The target was a winged helix-turn-helix domain-containing protein from Acinetobacter baumannii: VIGIVSQNIDSPTNPVRFTHHKIQIHDLILDSATQTVVRAGNNIELPPIQFKLLKILMRQSPKVVTKQELMMELWGDEEPESDALRSHIYNLRKMVDKPFDPKLLHTVAGVGLKIALEDSAA

The starting binder was an antibody Fv: VH: EVQLVESGGGVVQPGGSLRLSCVASGFTFRSTDMNWVRQAPGKGLEWVAFVGFGIDNKYYAESVRGRFTISRDDSKNTVFLQMDSLRPEDTAIYYCAKEPEVYDEDDDDSYLDHWGQGTLVTVSS VL: QSALTQPASVSGSPGQSITISCTGTSSEVGRLKVVSWYRQHPGEAPKAIIFDVSKRPSGISNRFSGSKFGNTASLTISGLQAEDEADYYCAAYGIYQRWLFGGGTKVTVL

Folding the sequences together gives this model.
Amino acid sequence: VIGIVSQNIDSPTNPVRFTHHKIQIHDLILDSATQTVVRAGNNIELPPIQFKLLKILMRQSPKVVTKQELMMELWGDEEPESDALRSHIYNLRKMVDKPFDPKLLHTVAGVGLKIALEDSAA
Amino acid sequence: EVQLVESGGGVVQPGGSLRLSCVASGFTFRSTDMNWVRQAPGKGLEWVAFVGFGIDNKYYAESVRGRFTISRDDSKNTVFLQMDSLRPEDTAIYYCAKEPEVYDEDDDDSYLDHWGQGTLVTVSS
Amino acid sequence: QSALTQPASVSGSPGQSITISCTGTSSEVGRLKVVSWYRQHPGEAPKAIIFDVSKRPSGISNRFSGSKFGNTASLTISGLQAEDEADYYCAAYGIYQRWLFGGGTKVTVL
Repeated sequence: VIGIVSQNIDSPTNPVRFTHHKIQIHDLILDSATQTVVRAGNNIELPPIQFKLLKILMRQSPKVVTKQELMMELWGDEEPESDALRSHIYNLRKMVDKPFDPKLLHTVAGVGLKIALEDSAA
Repeated sequence: EVQLVESGGGVVQPGGSLRLSCVASGFTFRSTDMNWVRQAPGKGLEWVAFVGFGIDNKYYAESVRGRFTISRDDSKNTVFLQMDSLRPEDTAIYYCAKEPEVYDEDDDDSYLDHWGQGTLVTVSS
Repeated sequence: QSALTQPASVSGSPGQSITISCTGTSSEVGRLKVVSWYRQHPGEAPKAIIFDVSKRPSGISNRFSGSKFGNTASLTISGLQAEDEADYYCAAYGIYQRWLFGGGTKVTVL
């Protein structure tokens, strides 16, 4: 059996299932098992903090994740210097979003960040 | 005025080590991503390493991965490049270069907007 | 071999326009959205002249312009002058690296 624990889904007769290790939103794919990221068919190498940041946003997609929630998930009670999250968001965007279309990583002013495929109704 | 002043270059034998420094002034260093770019004599530019102002935010060229270590000390406005296991092909002028200051994580400008004058590293026996 | 291909040299007469190309592979098309151009006079450090395909840093003449079509970015220098004689490099993000430079183009003013 590959996978140790799957979603506890149900009736007493269902087998333990392997949980999801891949998340895909449009052409952005994150694989937790291999620690890989692909955008528009391109492998993207990310530092561990940025990989985790991306994973948090993708798991919550299309919901907005507040900066305070991101700080807690990334560093828990050990708050980093005030610039650390800003630096990682900026650099994550430069690696996985800025070179590509459509844009998937969005700042929601006063609230936080989300990853979502949004329609461009022109 | 933005200034980037590299130092620490010199002559070293293959297998040796050097530590380069780049002292910065005239901008908010702690909000600025920093790079090393090198140029072998008579050759083109080659990006070497990147350090962002966030913890664990580093990238290396494949040619130097495992041998070079970039770091920064924000209290001294200084970027370092520790170069170990040096090879003759590492002979080059090493430039320190900055990216634009990041005031907002939505800032979109991406380039090497200021460069130092470089420091020469020569690896020969 | 460089993932960004530039011609080795380009020449022109004073007053003319010249164009320098920077071509990536098809897998790098998105990366050319983050292309910048640097000029280097002999014995000097490089200086940024174009970023994000077509934007000019403050203080750079409007004789320099950038564009992109498909998998090729271009730098155009209009009204060619003697001081434009230099080496020119494009740069973009790489797949596994932060930056990749093209091989450089020597511009000669005839």

The site centred on the target's helical stretch from Arg86 to Met95, flanked by loops around Glu45 and Lys98. Binder residues are prefixed H: or L: for the heavy or light chain, target residues have no prefix, and numbering is sequential along each chain. All structures and outcomes were computed, not measured. Each round was compared with the parent, the best design up to that point.

## Round 1: H:Asp108 and L:Tyr96

Tryouts began with tyrosine in place of H:Asp108 and arginine in place of L:Tyr96. The aspartate had formed a salt bridge with Lys98 and backbone hydrogen bonds to Lys94 and Lys98; the tyrosine had rested on Asn43.

Together they made for a far worse predicted binder, with no reliable pose. Removing an acid and adding a base may have suited this lysine-rich surface poorly.

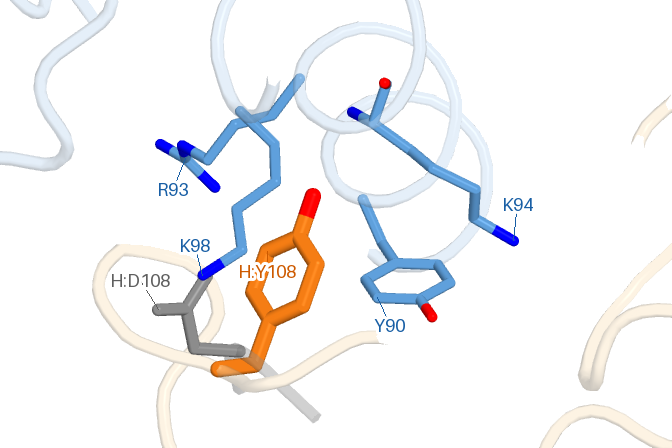
Tyrosine in place of H:Asp108 near Lys94 and Lys98, with the old side chain gray, the new one orange and target residues blue. Here and below, any dashes link polar atoms that lie close in one sampled model; the description keeps to bonds found in a majority of the models.

## Round 2: H:Ser110

Glycine went in place of H:Ser110, which had packed against and hydrogen-bonded to Lys94.

The predicted outcome was a decline. Glycine only grazed Tyr90, and neighbouring H:Asp109 lost its backbone hydrogen bonds to Tyr90 and Lys94. Although H:Glu99 gained a salt bridge with Lys94, the loop may have needed serine's small side chain to hold its shape.

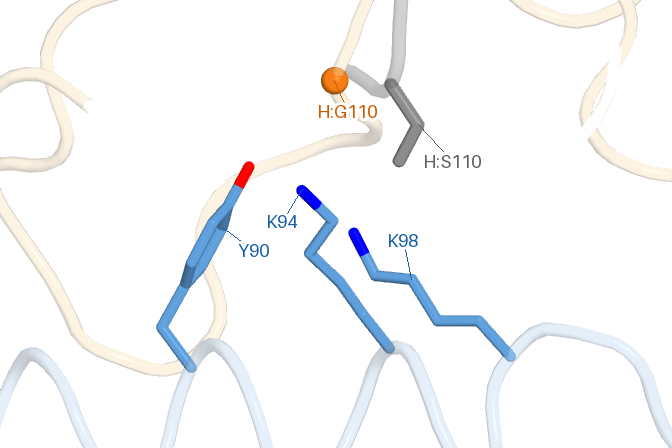
Glycine in place of H:Ser110, with Tyr90, Lys94 and Lys98.

## Round 3: L:Arg31 and L:Tyr93

Leucine in place of L:Arg31 came with aspartate in place of L:Tyr93. The arginine had hydrogen-bonded to Asn42, and the tyrosine had lain against Lys94.

This binder fell far short of the parent in the prediction and could not be placed with confidence. Losing the hydrogen bond, the aromatic packing or both could have been responsible.

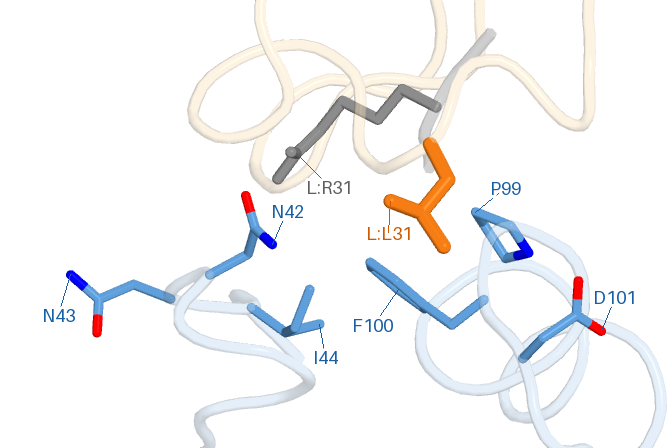
Leucine in place of L:Arg31, with Asn42, Asn43 and Pro99.

## Round 4: H:Tyr103

Glutamine was tried in place of H:Tyr103, which had only brushed Arg86.

Relative to the parent, it gave an equivalent predicted binder and was not kept. Glutamine was just as distant from Arg86, and contacts elsewhere came and went. The ring apparently contributed little.

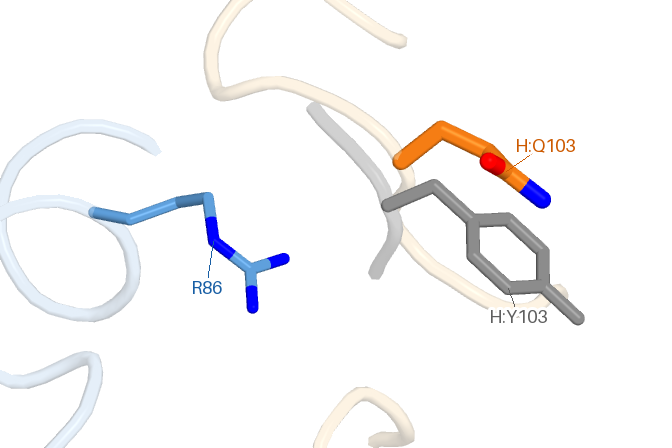
Glutamine in place of H:Tyr103, beside Arg86.

## Round 5: H:Asn57 and L:Gly30

Aspartate went in place of H:Asn57, and arginine in place of L:Gly30. The asparagine had hydrogen-bonded to Gln50 and packed on His88, while the glycine had skimmed Pro99 and Phe100.

The pair made for a much weaker predicted binder, without a trustworthy pose. Aspartate lacks the amide's hydrogen-bond donor, and arginine adds bulk and charge, but their effects could not be separated.

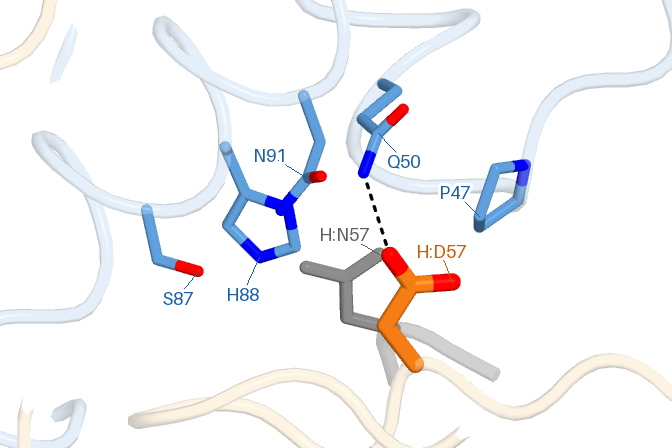
Aspartate in place of H:Asn57, with Gln50, His88 and Asn91.

## Round 6: H:Phe53 and H:Asp107

Next came aspartate in place of H:Phe53 and leucine in place of H:Asp107. The phenylalanine had covered Asp83, Arg86 and Ser87; the aspartate had scarcely reached Tyr90 and Lys94.

The result was a steep decline in predicted binding, and no dependable pose emerged. Trading a well-packed ring for a negative charge near Asp83 was a plausible cause, though the leucine may have contributed.

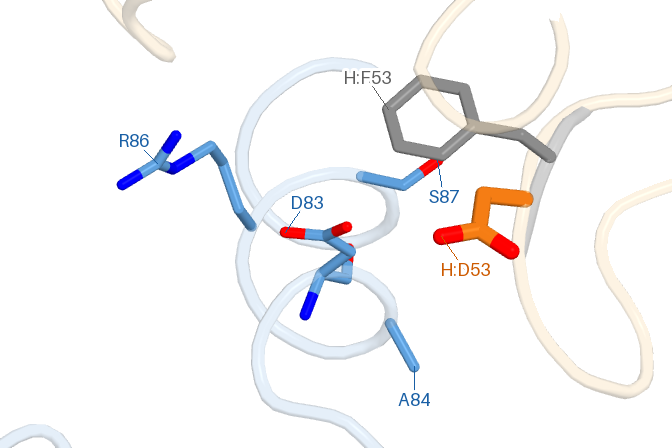
Aspartate in place of H:Phe53, with Asp83, Arg86 and Ser87.

## Round 7: H:Glu105 and L:Tyr93

Aspartate in place of H:Glu105 was paired with phenylalanine in place of L:Tyr93. The glutamate had formed a salt bridge with Lys67 and packed on Arg86, Ile89 and Tyr90. The tyrosine had packed on Lys94.

This binder was predicted to outperform the parent, and both mutations were carried forward. H:Asp105 kept the salt bridge, touched Thr107 and gained a backbone hydrogen bond to Arg93. L:Phe93 reached Met95 as well as Lys94. A shorter acid may have let the loop settle, or a less polar ring may have suited the methionine.

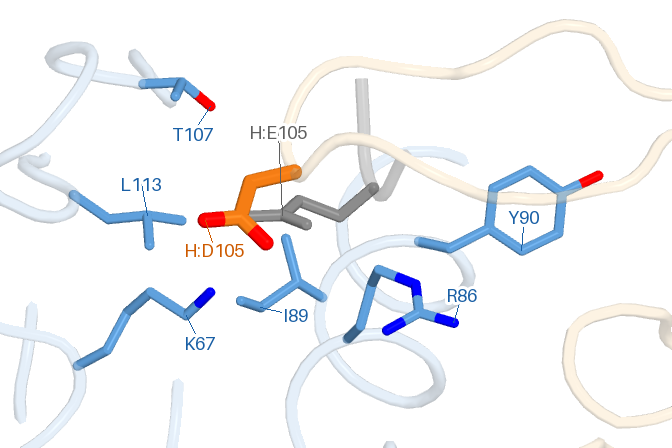
Aspartate in place of H:Glu105, with Lys67, Arg86, Tyr90 and Thr107.

## Round 8: L:Tyr96

Asparagine went in place of L:Tyr96, which by then packed against and hydrogen-bonded to Glu45.

The mutation made a better predicted binder, which became the parent. Asparagine hydrogen-bonded to the backbone of Asn43 and Glu45 and packed on Glu45 and Met95. H:Tyr59 also reached the Glu45 backbone, and H:Asp33 gained a salt bridge with Lys94. The compact amide probably matched this loop's exposed backbone better than a ring could.

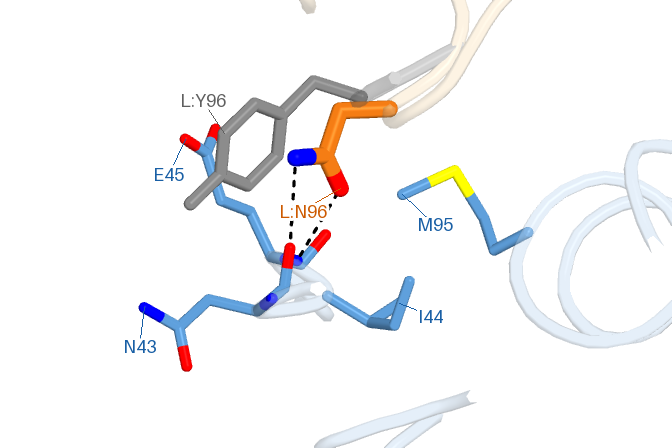
Asparagine in place of L:Tyr96, with Asn43, Glu45 and Met95.

## Round 9: H:Asn57 and H:Leu112

Glutamine in place of H:Asn57 came with phenylalanine in place of H:Leu112. The asparagine now sat only loosely near Pro47, Gln50 and Asn91, and the leucine had no lasting target contact.

Predicted binding was essentially unchanged, so the parent stayed. Glutamine packed on Pro47 and hydrogen-bonded to Gln50, while phenylalanine remained out of contact. The longer amide seemed tolerated, but its new contacts brought no net gain.

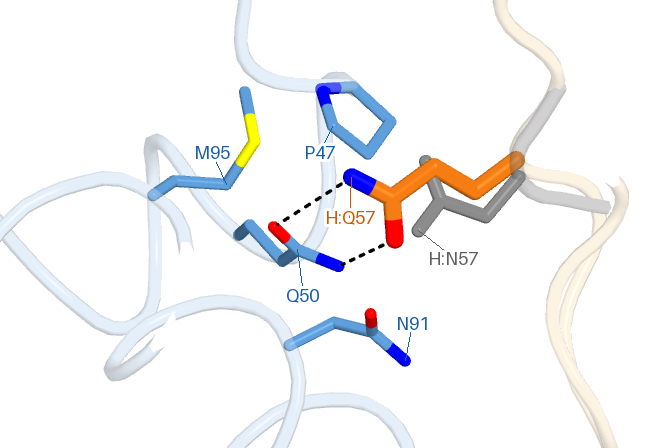
Glutamine in place of H:Asn57, with Pro47, Gln50 and Asn91.

## Round 10: L:Val34 and L:Gln97

Arginine went in place of L:Val34, which had packed on Lys98, and glutamate in place of L:Gln97, which had hydrogen-bonded to Lys94.

The modelled outcome was a sharp decline. Arginine landed near the like charge of Lys103, glutamate held no steady contact, and the salt bridge from H:Asp33 to Lys94 disappeared. Repulsion and lost contacts probably both mattered.

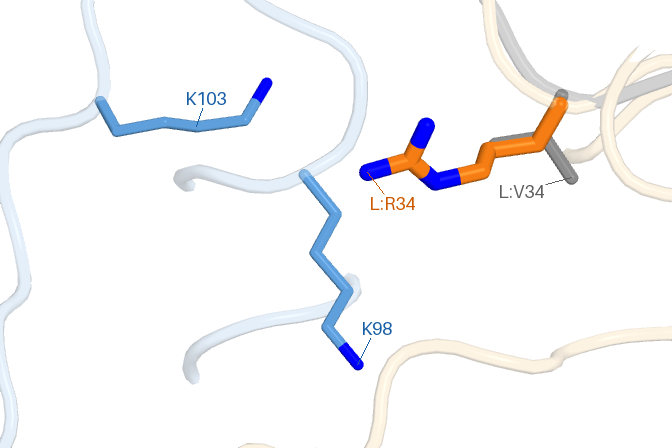
Arginine in place of L:Val34, with Lys98 and Lys103.

## Round 11: L:Gly30 and L:Arg98

Leucine was put in place of both L:Gly30, by now clear of the target, and L:Arg98, which had just grazed Glu45.

This binder underperformed the parent in the prediction. L:Leu30 brushed Pro99 and L:Leu98 packed on Met95, but H:Phe53 and H:Asp105 lost their packing on Arg86, and H:Asp105 its salt bridge with Arg93. The added bulk may have shifted the binder at the heavy chain's expense.

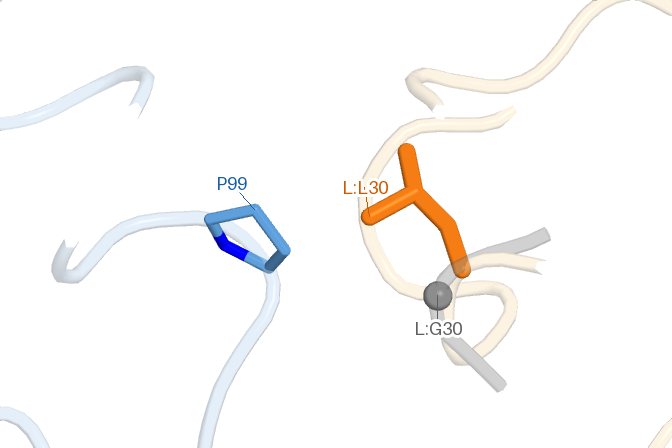
Leucine in place of L:Gly30, beside Pro99.

## Round 12: H:Asp104

Glutamate went in place of H:Asp104, which had lightly touched Arg86 and Tyr90.

It gave an equivalent predicted binder and was set aside. The longer acid still hardly reached Arg86, suggesting a peripheral position.

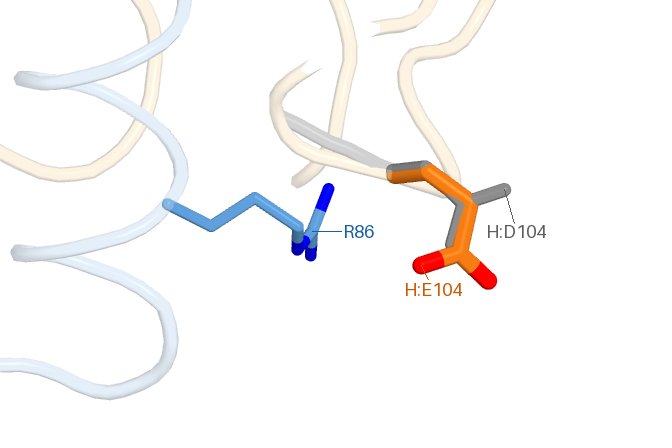
Glutamate in place of H:Asp104, beside Arg86.

## Round 13: H:Ser110

Phenylalanine was tried in place of H:Ser110, now only in glancing contact with Tyr90, Lys94 and Lys98.

It made for a worse predicted binder. The ring packed on those same residues, but H:Tyr59 left Met95 and H:Asp105 left Arg86 and Ile89. Since glycine had also fared worse, this position probably needed a small side chain that supported the loop without crowding it.

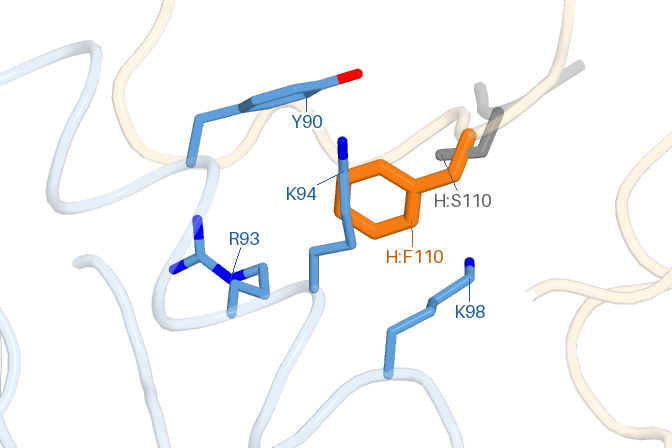
Phenylalanine in place of H:Ser110, with Tyr90, Lys94 and Lys98.

## Round 14: H:Gly52 and H:Ile55

Proline in place of H:Gly52 came with threonine in place of H:Ile55. The glycine had made no steady contact; the isoleucine had packed on His88.

Predicted binding declined. Proline only skimmed Asn91, and threonine lay loosely near Pro47, Gln50 and Asn91. Between them, H:Phe53 reached Tyr90 but lost its packing on Arg86 and its backbone hydrogen bond to Ser87. Proline's rigid backbone may have reshaped the loop, though it was never tested alone.

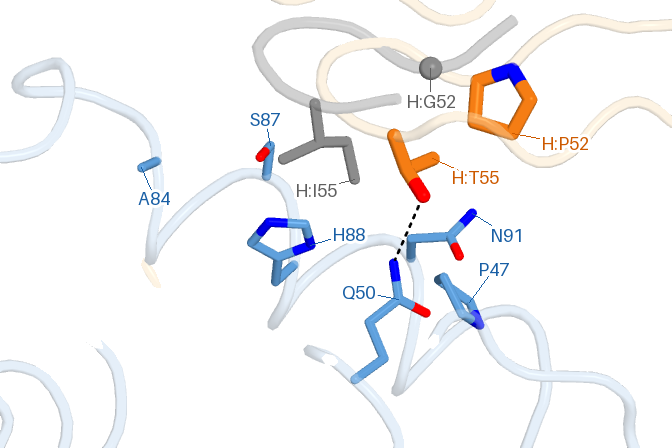
Threonine in place of H:Ile55 and proline in place of H:Gly52, with Gln50, His88 and Asn91.

## Round 15: H:Ile55 and H:Asp105

Lysine went in place of H:Ile55, which had packed on His88, and glycine in place of H:Asp105. The aspartate had formed salt bridges with Lys67 and Arg93, packed on Arg86 and Ile89, and hydrogen-bonded to Thr107 and, through the backbone, Arg93.

This binder was predicted to outperform the parent and replaced it. Lysine made no steady contact, and glycine kept only the backbone bond to Arg93, so their own contacts did not explain the gain. H:Asp33 and H:Phe53 newly engaged Tyr90, suggesting that the binder had settled differently on the helix.

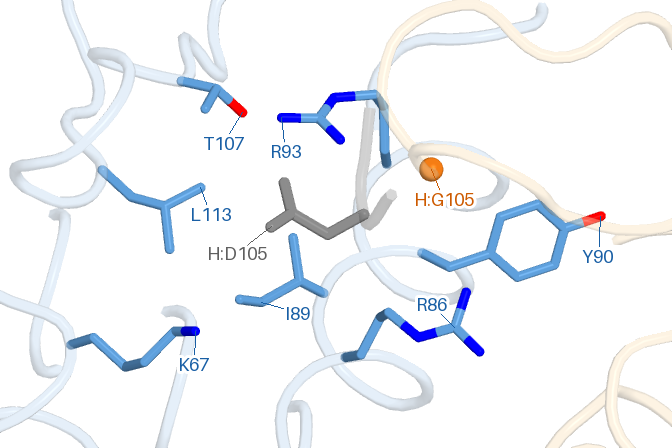
Glycine in place of H:Asp105, with Lys67, Arg93 and Thr107.

## Round 16: H:Asn57 and L:Asn96

Tyrosine went in place of H:Asn57, and phenylalanine in place of L:Asn96. The former asparagine had packed on Pro47 and Asn91 and hydrogen-bonded to Gln50. The latter had bonded to the backbone of Asn43 and Glu45 and packed on Glu45 and Met95.

The pair made a far poorer predicted binder. Tyrosine packed on Gln50, His88 and Asn91 and hydrogen-bonded to His88, but phenylalanine barely reached Asn43, and H:Tyr59 lost the Glu45 backbone. Losing those backbone bonds was a likely cause, consistent with round 8, though the tyrosine could have shared the blame.

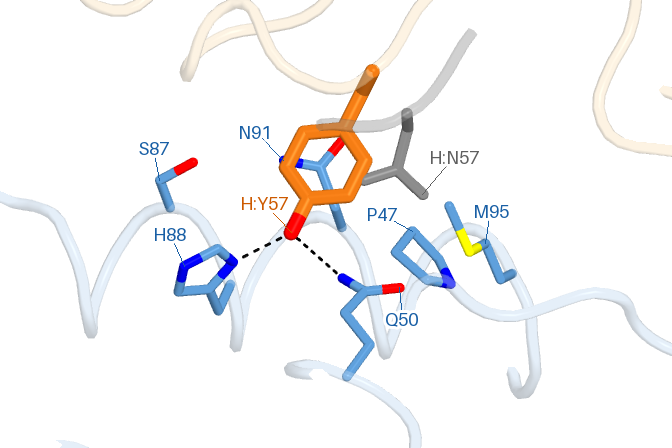
Tyrosine in place of H:Asn57, with Gln50, His88 and Asn91.

## What the target wanted

The best design came from round 15 and carried H:Lys55, H:Gly105, L:Phe93 and L:Asn96. It was predicted to bind far better than the start, with a confidently modelled interface: VH: EVQLVESGGGVVQPGGSLRLSCVASGFTFRSTDMNWVRQAPGKGLEWVAFVGFGKDNKYYAESVRGRFTISRDDSKNTVFLQMDSLRPEDTAIYYCAKEPEVYDGDDDDSYLDHWGQGTLVTVSS VL: QSALTQPASVSGSPGQSITISCTGTSSEVGRLKVVSWYRQHPGEAPKAIIFDVSKRPSGISNRFSGSKFGNTASLTISGLQAEDEADYYCAAFGINQRWLFGGGTKVTVL

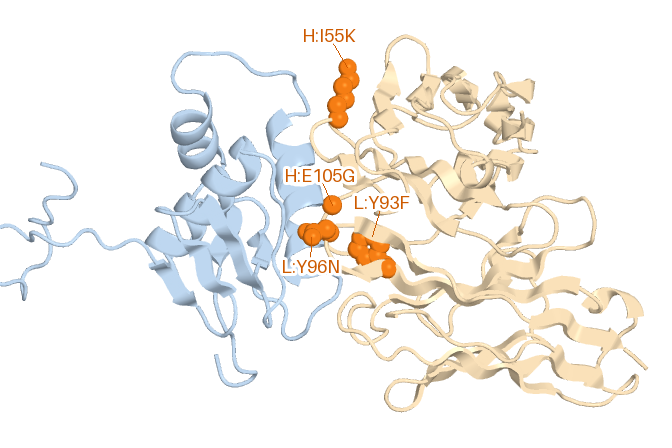
The final complex, with the target pale blue, the binder pale orange and side chains that differ from the start as orange spheres.

The predictions favored aromatic packing along the target's helix, with H:Phe53 covering Asp83, Arg86, Ser87 and Tyr90, and L:Phe93 lying on Lys94, Lys98 and Pro99. Around these rings, H:Asp33 and H:Glu99 paired with Lys94, H:Asp106 with Arg93, H:Arg30 with Asp83 and L:Lys33 with Asp101, although those pairings were never tested directly.

They also favored neutral amides: L:Asn96 against the backbone of Asn43 and Glu45, the one gain traced to a single mutation, along with H:Asn57 at Gln50 and L:Gln97 at Asn91. Small residues suited H:110, where serine did best, and H:105, where a backbone bond to Arg93 sufficed.

The changes to avoid, on these predictions and mostly from paired mutations, were acids in place of the packing rings or amides, added positive charge near Lys98 and Lys103, and bulk at L:96 or H:110 that came at the cost of existing contacts.